A binder for this site has to satisfy two kinds of chemistry at once. Along a strand and the loop leading into it, charged and polar side chains sit beside backbone groups that can accept a hydrogen-bonding partner. Nearby, a helix presents an isoleucine, an arginine and two tyrosines. The target was the UPF0235 protein AMJ83_07350 from Bacteria division WOR-3, and the binder was a nanobody, numbered here sequentially rather than by an antibody scheme. Every structure and effect on binding below came from prediction, not from laboratory tests.

Target: MYLRIRVVPRSKQTEIKELAHNHLRVRVLSPPTDNRANKELVAILARYYNKPESSISIKKGLKSRDKLVEIQD

Starting nanobody: QVQLVETGGGLVQAGGSLRLSCAASGRDVKILIMAWFRQAPGTEREFVALITAHGNTSYADSVKGRFVISRDNDKNMAYLQMNSLKSEDTAIYYCGASALFSARDERTVKMYKYWGQGTQVTVSS

Co-folded model of the target and the binder:
Amino acid sequence: MYLRIRVVPRSKQTEIKELAHNHLRVRVLSPPTDNRANKELVAILARYYNKPESSISIKKGLKSRDKLVEIQD
Amino acid sequence: QVQLVETGGGLVQAGGSLRLSCAASGRDVKILIMAWFRQAPGTEREFVALITAHGNTSYADSVKGRFVISRDNDKNMAYLQMNSLKSEDTAIYYCGASALFSARDERTVKMYKYWGQGTQVTVSS
């Protein structure tokens, strides 16, 4: 399945809010262009969806606040 | 708005089992994080277990291996199966719900906007 993610960087905590079906706002600690922000995103999505991190990949927007993310079943 | 109603509380002997239910009704209830908290006399409301809208679970150390949280999104229900009950499990059990998932605060009362009225669980020896 595919998720549209709006990343809010430099937040005080990591946080997910579902805005609509498969459309999330995700707060992360790191700056938006930092590889650590992408790792934080994958980690919190894995927890939220109860999926292995290896099943989660950023398909578009690797250096953007607007990302397309795939979770393989 | 979201309403939560707990059922399934009661009196049970130590070592016994009990299943609590939380019925959720209202807007967007299928995307809520659902949790159970409990409060014994003279204590603060403490975290018991949570389940995300997508099936990830977390438990307080005091209940791990004895309690199982689950949900049925077709029926908008969350459940707490309580096994091997002890006298220290005696409390009012509250169902809570949140639209936000937080890695830091997921176990805190402040994270949960919606609450039921509570159901009493009493474990006798």
């Amino acid at each position: 399945m595919y998720l549209r993610i709006r990343v809010v960087p430099r937040s005080k905590q990591t946080e997910i809010k579902e805005l609509a079906h498969n459309h999330l706002r995700v707060r992360v600690l790191s700056p938006p262009t930092d590889n650590r922000a992408n790792k934080e995103l994958v980690a919190i999505l894995a927890r939220y969806y109860n999926k292995p991190e290896s099943s989660i990949s950023i398909k578009k927007g690797l250096k953007s606040r607007d990302k397309l993310v795939e979770i393989q079943d | 708005q979201v309403q939560l109603v707990e059922t399934g509380g009661g009196l049970v002997q130590a070592g016994g089992s009990l299943r609590l239910s939380c019925a959720a009704s209202g807007r967007d209830v299928k995307i809520l994080i659902m949790a159970w908290f409990r409060q014994a006399p003279g204590t603060e409301r403490e975290f018991v277990a949570l389940i995300t809208a997508h099936g990830n679970t977390s438990y307080a150390d005091s209940v791990k291996g004895r309690f199982v949280i689950s949900r049925d999104n077709d029926k908008n229900m969350a459940y707490l199966q309580m096994n091997s009950l002890k006298s220290e499990d005696t409390a009012i059990y509250y169902c809570g719900a949140s639209a936000l998932f937080s890695a830091r605060d997921e176990r805190t009362v402040k994270m949960y906007k919606y609450w039921g009225q509570g159901t009493q669980v009493t474990v006798s020896s």

In the starting model, the nanobody's CDR3 loop paired backbone to backbone with target T14 and I16. Its F101 rested against I16, I44, R47 and Y48, and its E106 formed a salt bridge with R47. CDR2 met the end of the helix, while CDR1 touched target E18. Each trial mutated the running best, initially this design, and was compared with it.

Binding with T to L at position 52 and F to L at 101 was predicted to worsen. In CDR2, leucine lacked the hydroxyl of T52, and the hydrogen bond to the target's Y48 backbone disappeared. L101 kept the backbone pairing with I16 but no longer reached I44 or R47. Either loss could have mattered, and a new salt bridge from binder K30 to target E18 did not compensate. Neither mutation was kept.

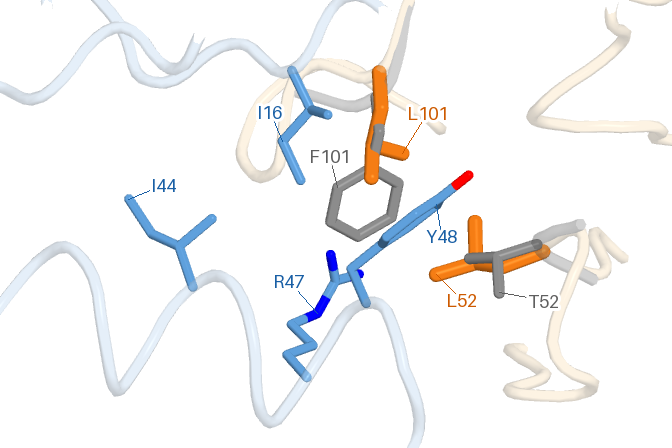
F101L and T52L near target I16, I44, R47 and Y48, with old side chains in gray, new ones in orange and target residues in blue. Each close-up shows one of several predicted models, with close polar atoms joined by dashes; some don't hold up in repeat predictions, and the text doesn't count them.

Scoring I to T at position 31, T to S at 52, G to D at 55 and S to D at 102 suggested far poorer binding. The variant had no reliable placement on the target, so its contacts could not be read. Binder I31 had leaned on E18 and S102 had hydrogen-bonded to Q13. Adding acids near a strand bearing E15 and E18 may have hurt, but no single cause stood out. The set was dropped.

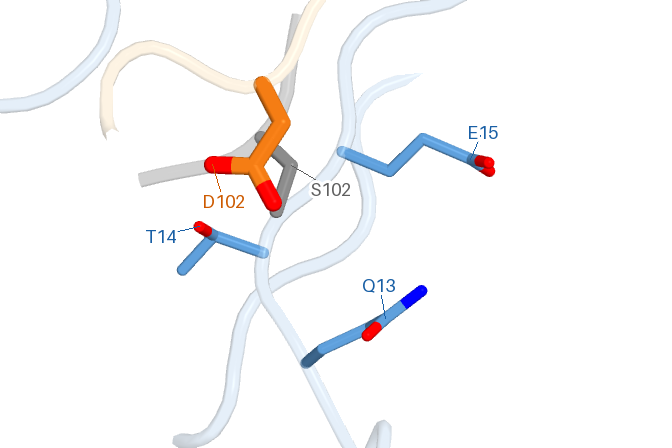
S102D beside target Q13, T14 and E15.

In our computational screen, I to D at position 33, T to S at 52, R to Y at 104 and E to T at 106 were predicted to weaken binding greatly. Again the complex was uncertain. The mutations put a charge where binder I33 had touched Y48 and removed the acid that paired with R47, both plausible costs. The starting design stayed.

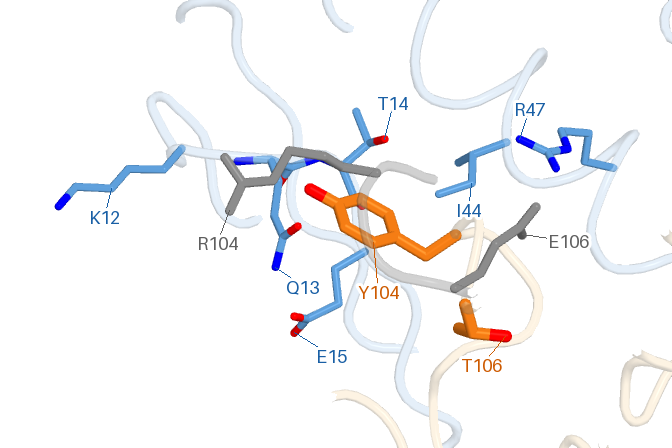
R104Y and E106T, laid onto the earlier design's pose, near target Q13 and R47.

Binding with G to A at position 55, A to V at 99, F to I at 101 and D to E at 105 was expected to worsen sharply. No trustworthy pose emerged. Of the four original residues, only F101 had made substantial contact, so the loss of its flat ring was a natural, though unproven, suspect. All four mutations were discarded.

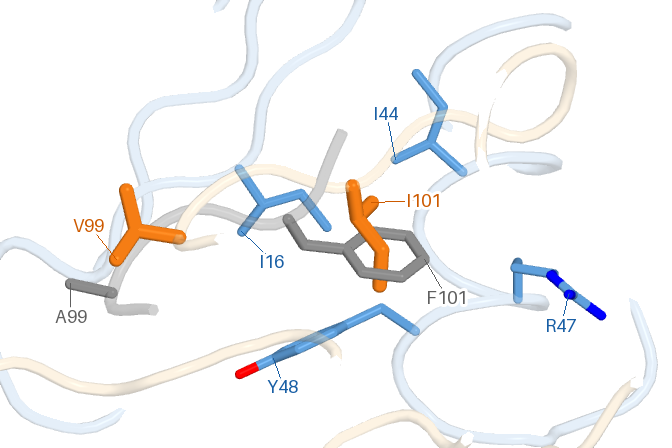
F101I and A99V with target I16, I44, R47 and Y48.

Scoring F to W at position 101 suggested better binding. Tryptophan preserved the backbone pairing with target I16 and lay against I16, R47 and Y48, though not I44. Its broader ring probably covered this surface between strand and helix more fully. In CDR2, N56 left R47 and took over from T52 in bonding to the Y48 backbone. This became the running best.

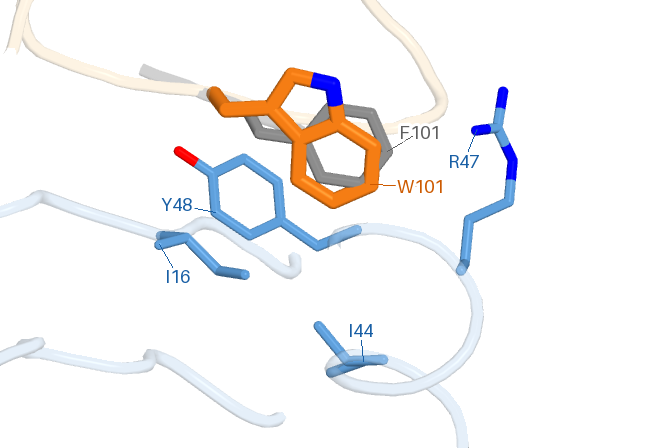
F101W among target I16, I44, R47 and Y48.

In the screen, I to Y at position 31, A to G at 53 and L to G at 100 were predicted to leave binding about the same. Binder Y31 reached past E18 to A20 and H21, hydrogen-bonding to the H21 backbone. Meanwhile G100 gave up leucine's contacts with E15 and K17, so gain and loss may have cancelled. The running best was unchanged.

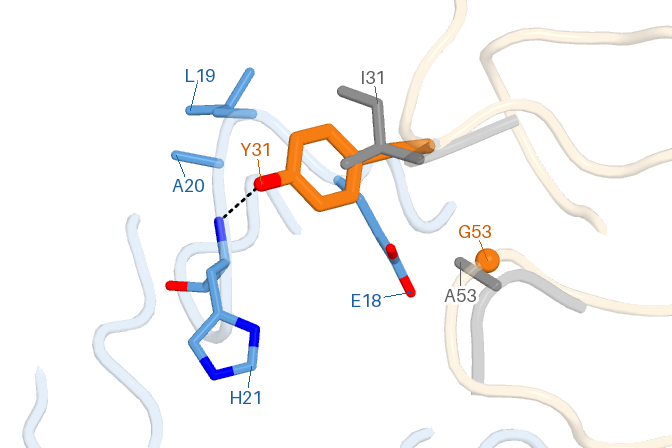
I31Y and A53G near target E18, L19, A20 and H21.

Binding with K to R at position 30 was predicted to hold. Neither residue touched the target consistently from this CDR1 position, and the charge was conserved. The mutation was set aside.

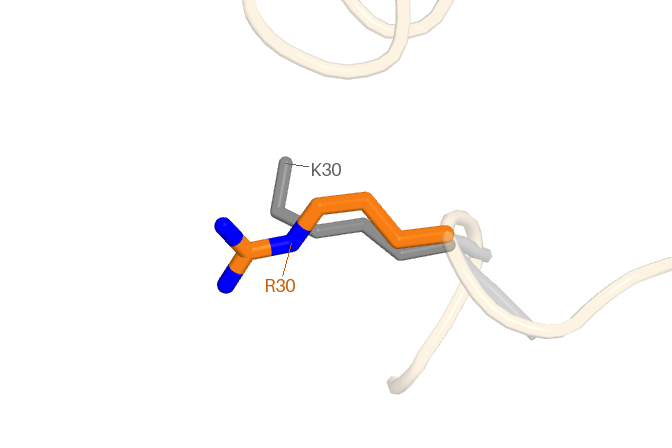
K30R, with no target residue close enough to be drawn.

Scoring A to V at position 53, N to R at 56, W to F at 101 and E to V at 106 suggested much poorer binding. The pose became uncertain. Phenylalanine had supported a pose in the starting design, so that reversal alone seemed an unlikely explanation. Adding a positive charge near target R47 while removing its salt-bridge partner may have contributed. Nothing was carried forward.

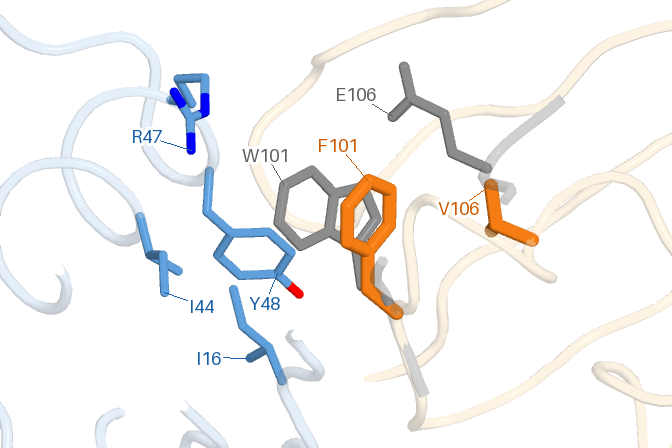
W101F and E106V with target I16, I44, R47 and Y48.

Next, A to P at position 103 was predicted to strengthen binding. In the running best, this CDR3 alanine had no lasting contact, whereas proline nestled against target T14. Because its ring restricts the backbone, proline may also have steadied the loop near W101. It joined the running best.

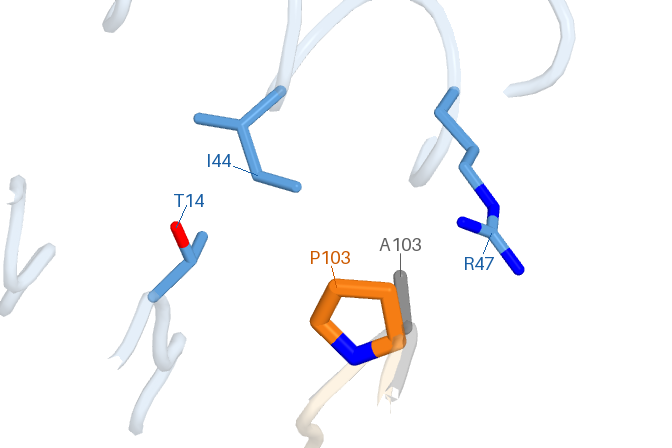
A103P with target T14, I44 and R47.

Binding with H to F at position 54 was predicted to worsen greatly. Both rings lay against target Y48 and Y49, but only histidine could hydrogen-bond to the Y48 backbone. Binder I31 also lost touch with A20. The larger, nonpolar ring may have fitted this CDR2 arrangement poorly, although the contacts did not fully explain so large a drop. Histidine stayed.

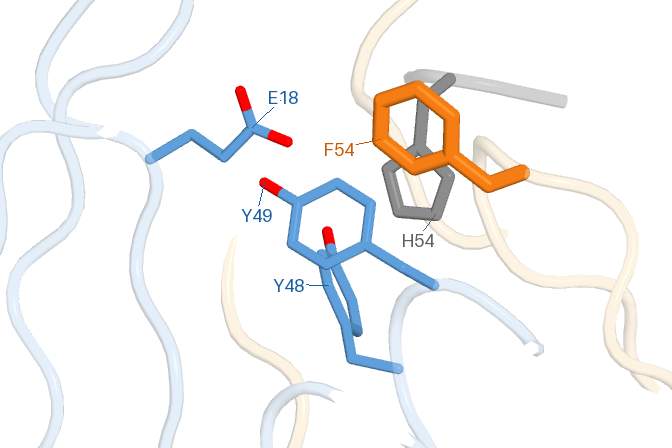
H54F beside target E18, Y48 and Y49.

Scoring A to R at position 53, W to V at 101 and E to Y at 106 suggested far poorer binding. No dependable pose was found. Valine was probably too small to span target I16, R47 and Y48 as tryptophan had, but the R47 salt bridge was removed at the same time. The variant was dropped.

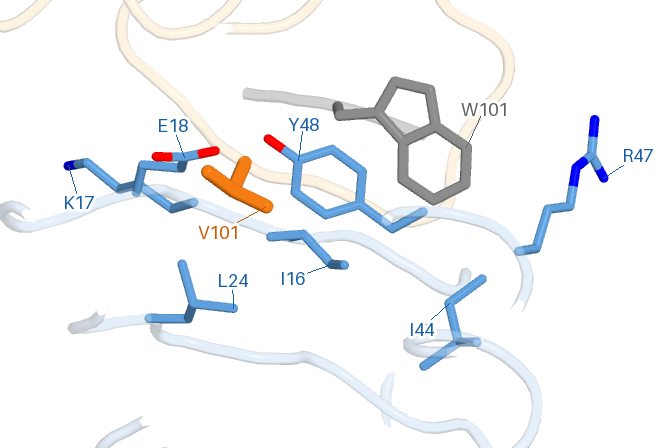
W101V, laid onto the earlier design's pose, near target I16, R47 and Y48.

In the screen, K to R at position 30, N to V at 56, S to I at 102 and D to R at 105 were predicted to strengthen binding. Binder V56 exchanged a hydrogen bond to the Y48 backbone for contact with Y49 and N50. Likewise, I102 gave up a bond to the T14 backbone and rested on Q13. R30 and R105 made no consistent contact, and binder R104 came close to the like-charged R47. Added nonpolar contact may have outweighed these costs, though no mutation was isolated. All four were kept.

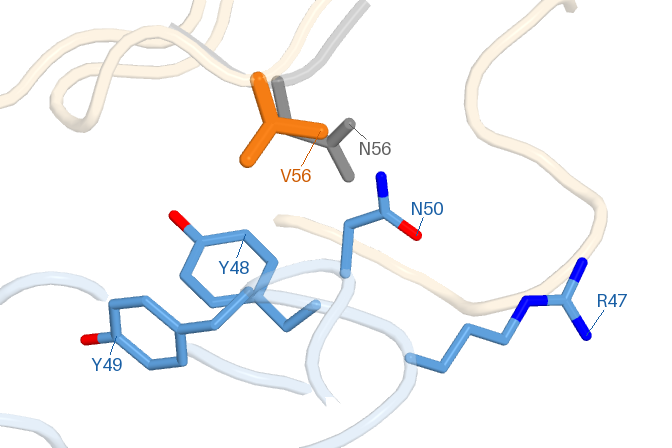
N56V near target R47, Y48, Y49 and N50.

Binding with A to K at position 53 and E to L at 106 was predicted to improve. K53 formed a salt bridge with target E18 where alanine had made no steady contact, while L106 abandoned the bridge to R47. The pose shifted, and binder R30 replaced I31 against E18 and A20, adding its own salt bridge to E18. Surrounding that acid with positive charge plausibly drove the gain, and the R47 bridge was dispensable here. Both mutations were carried forward.

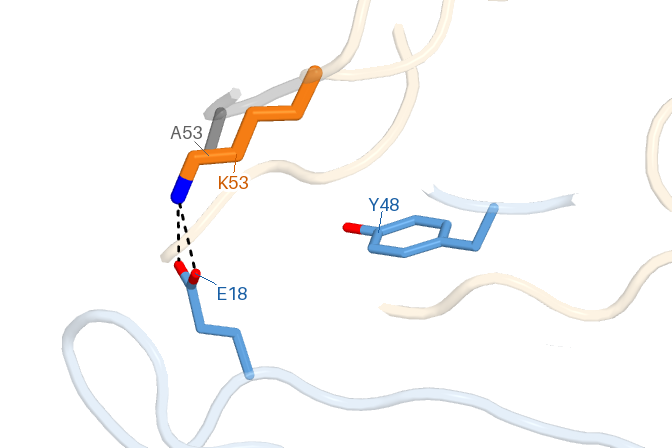
A53K with target E18 and Y48.

Scoring R to N at position 30, H to M at 54 and V to H at 56 suggested poorer binding. Binder N30 hydrogen-bonded to the E18 backbone but lost the salt bridge and the contact with A20. M54 still touched both tyrosines, and H56 added contact with Y49, leaving the loss of arginine as the likeliest cost. The running best stood.

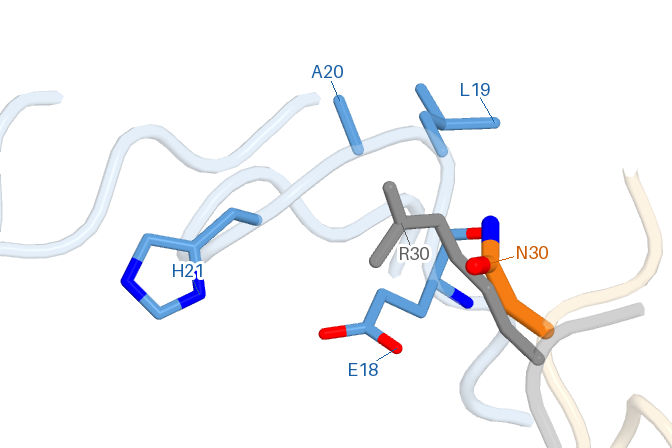
R30N near target E18, L19, A20 and H21.

In the screen, R to Q at position 30, L to T at 100, W to H at 101 and I to K at 102 were predicted to weaken binding greatly. The nanobody took a different pose in which none of the four held a contact. Making three neighboring hydrophobic CDR3 residues polar probably undid their grip on the strand and helix, and the R30 salt bridge went too. The set was discarded.

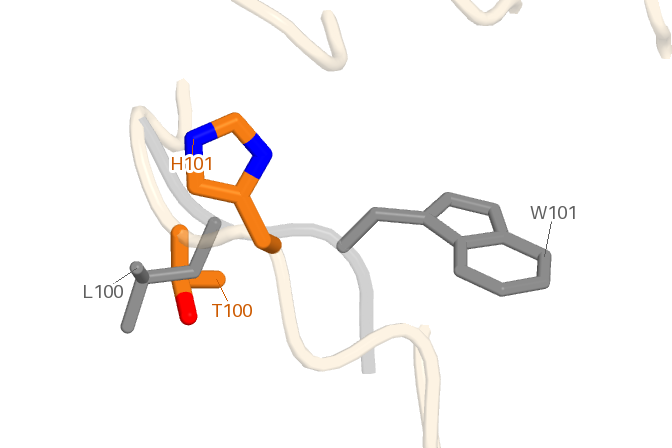
W101H and L100T, with the old binder laid onto the new pose and no target residue close enough to be drawn.

Binding with I to V at position 33, H to I at 54 and M to L at 111 was predicted to improve. Positions 33 and 111 had no steady contact before or after. Binder H54 had already lost its hydrogen bond in this background, so isoleucine could keep the contacts with Y48 and Y49 without a polar sacrifice. Its compact shape may have suited them, but the contacts did not explain the gain. All three mutations were kept.

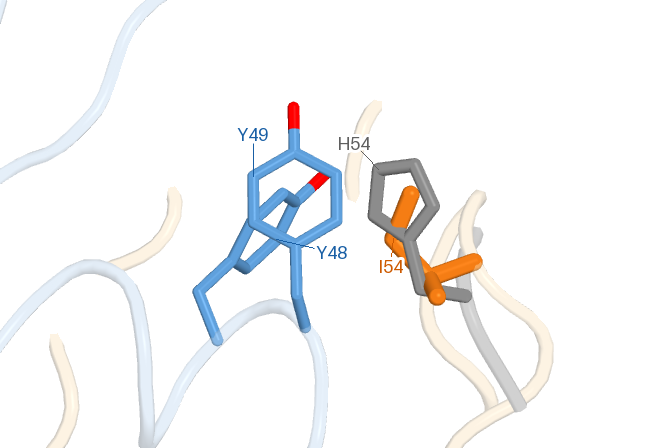
H54I against target Y48 and Y49.

That variant was the best overall, with a confidently modelled interface and far better predicted binding than the start.

Final nanobody: QVQLVETGGGLVQAGGSLRLSCAASGRDVRILVMAWFRQAPGTEREFVALITKIGVTSYADSVKGRFVISRDNDKNMAYLQMNSLKSEDTAIYYCGASALWIPRRLRTVKLYKYWGQGTQVTVSS

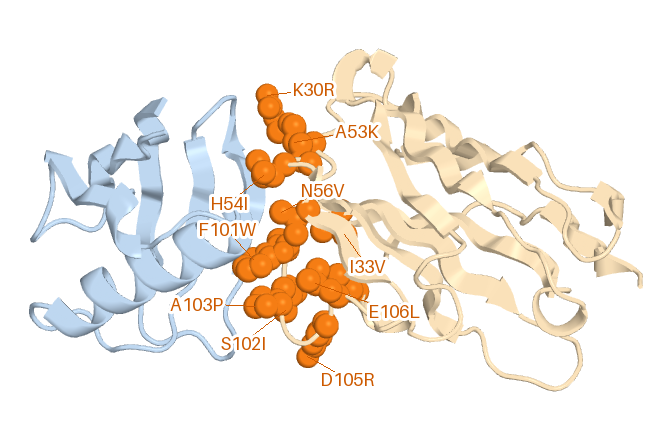
The final complex, with the target in pale blue, the binder in pale orange and side chains that differ from the start as orange spheres.

For this target, the predictions favored a large aromatic at binder position 101, best of all tryptophan, lying across I16, R47 and Y48 while its backbone paired with I16. Around it they favored proline at 103 against T14 and, on weaker evidence, hydrophobic residues at 100 and 102 along Q13, E15 and K17. In the final model, binder L32 also touched the strand, and R104 and R105 hydrogen-bonded to Q13. Target E18 was best met by positive side chains at 30 and 53, and the tyrosine pair by isoleucine at 54, although these arrived alongside other mutations.

The predictions argued against phenylalanine at 54, at least where it displaced a hydrogen-bonding histidine. They also disfavored every variant with a smaller or more polar residue at 101, and both variants that introduced aspartate, though those changes were never tested alone.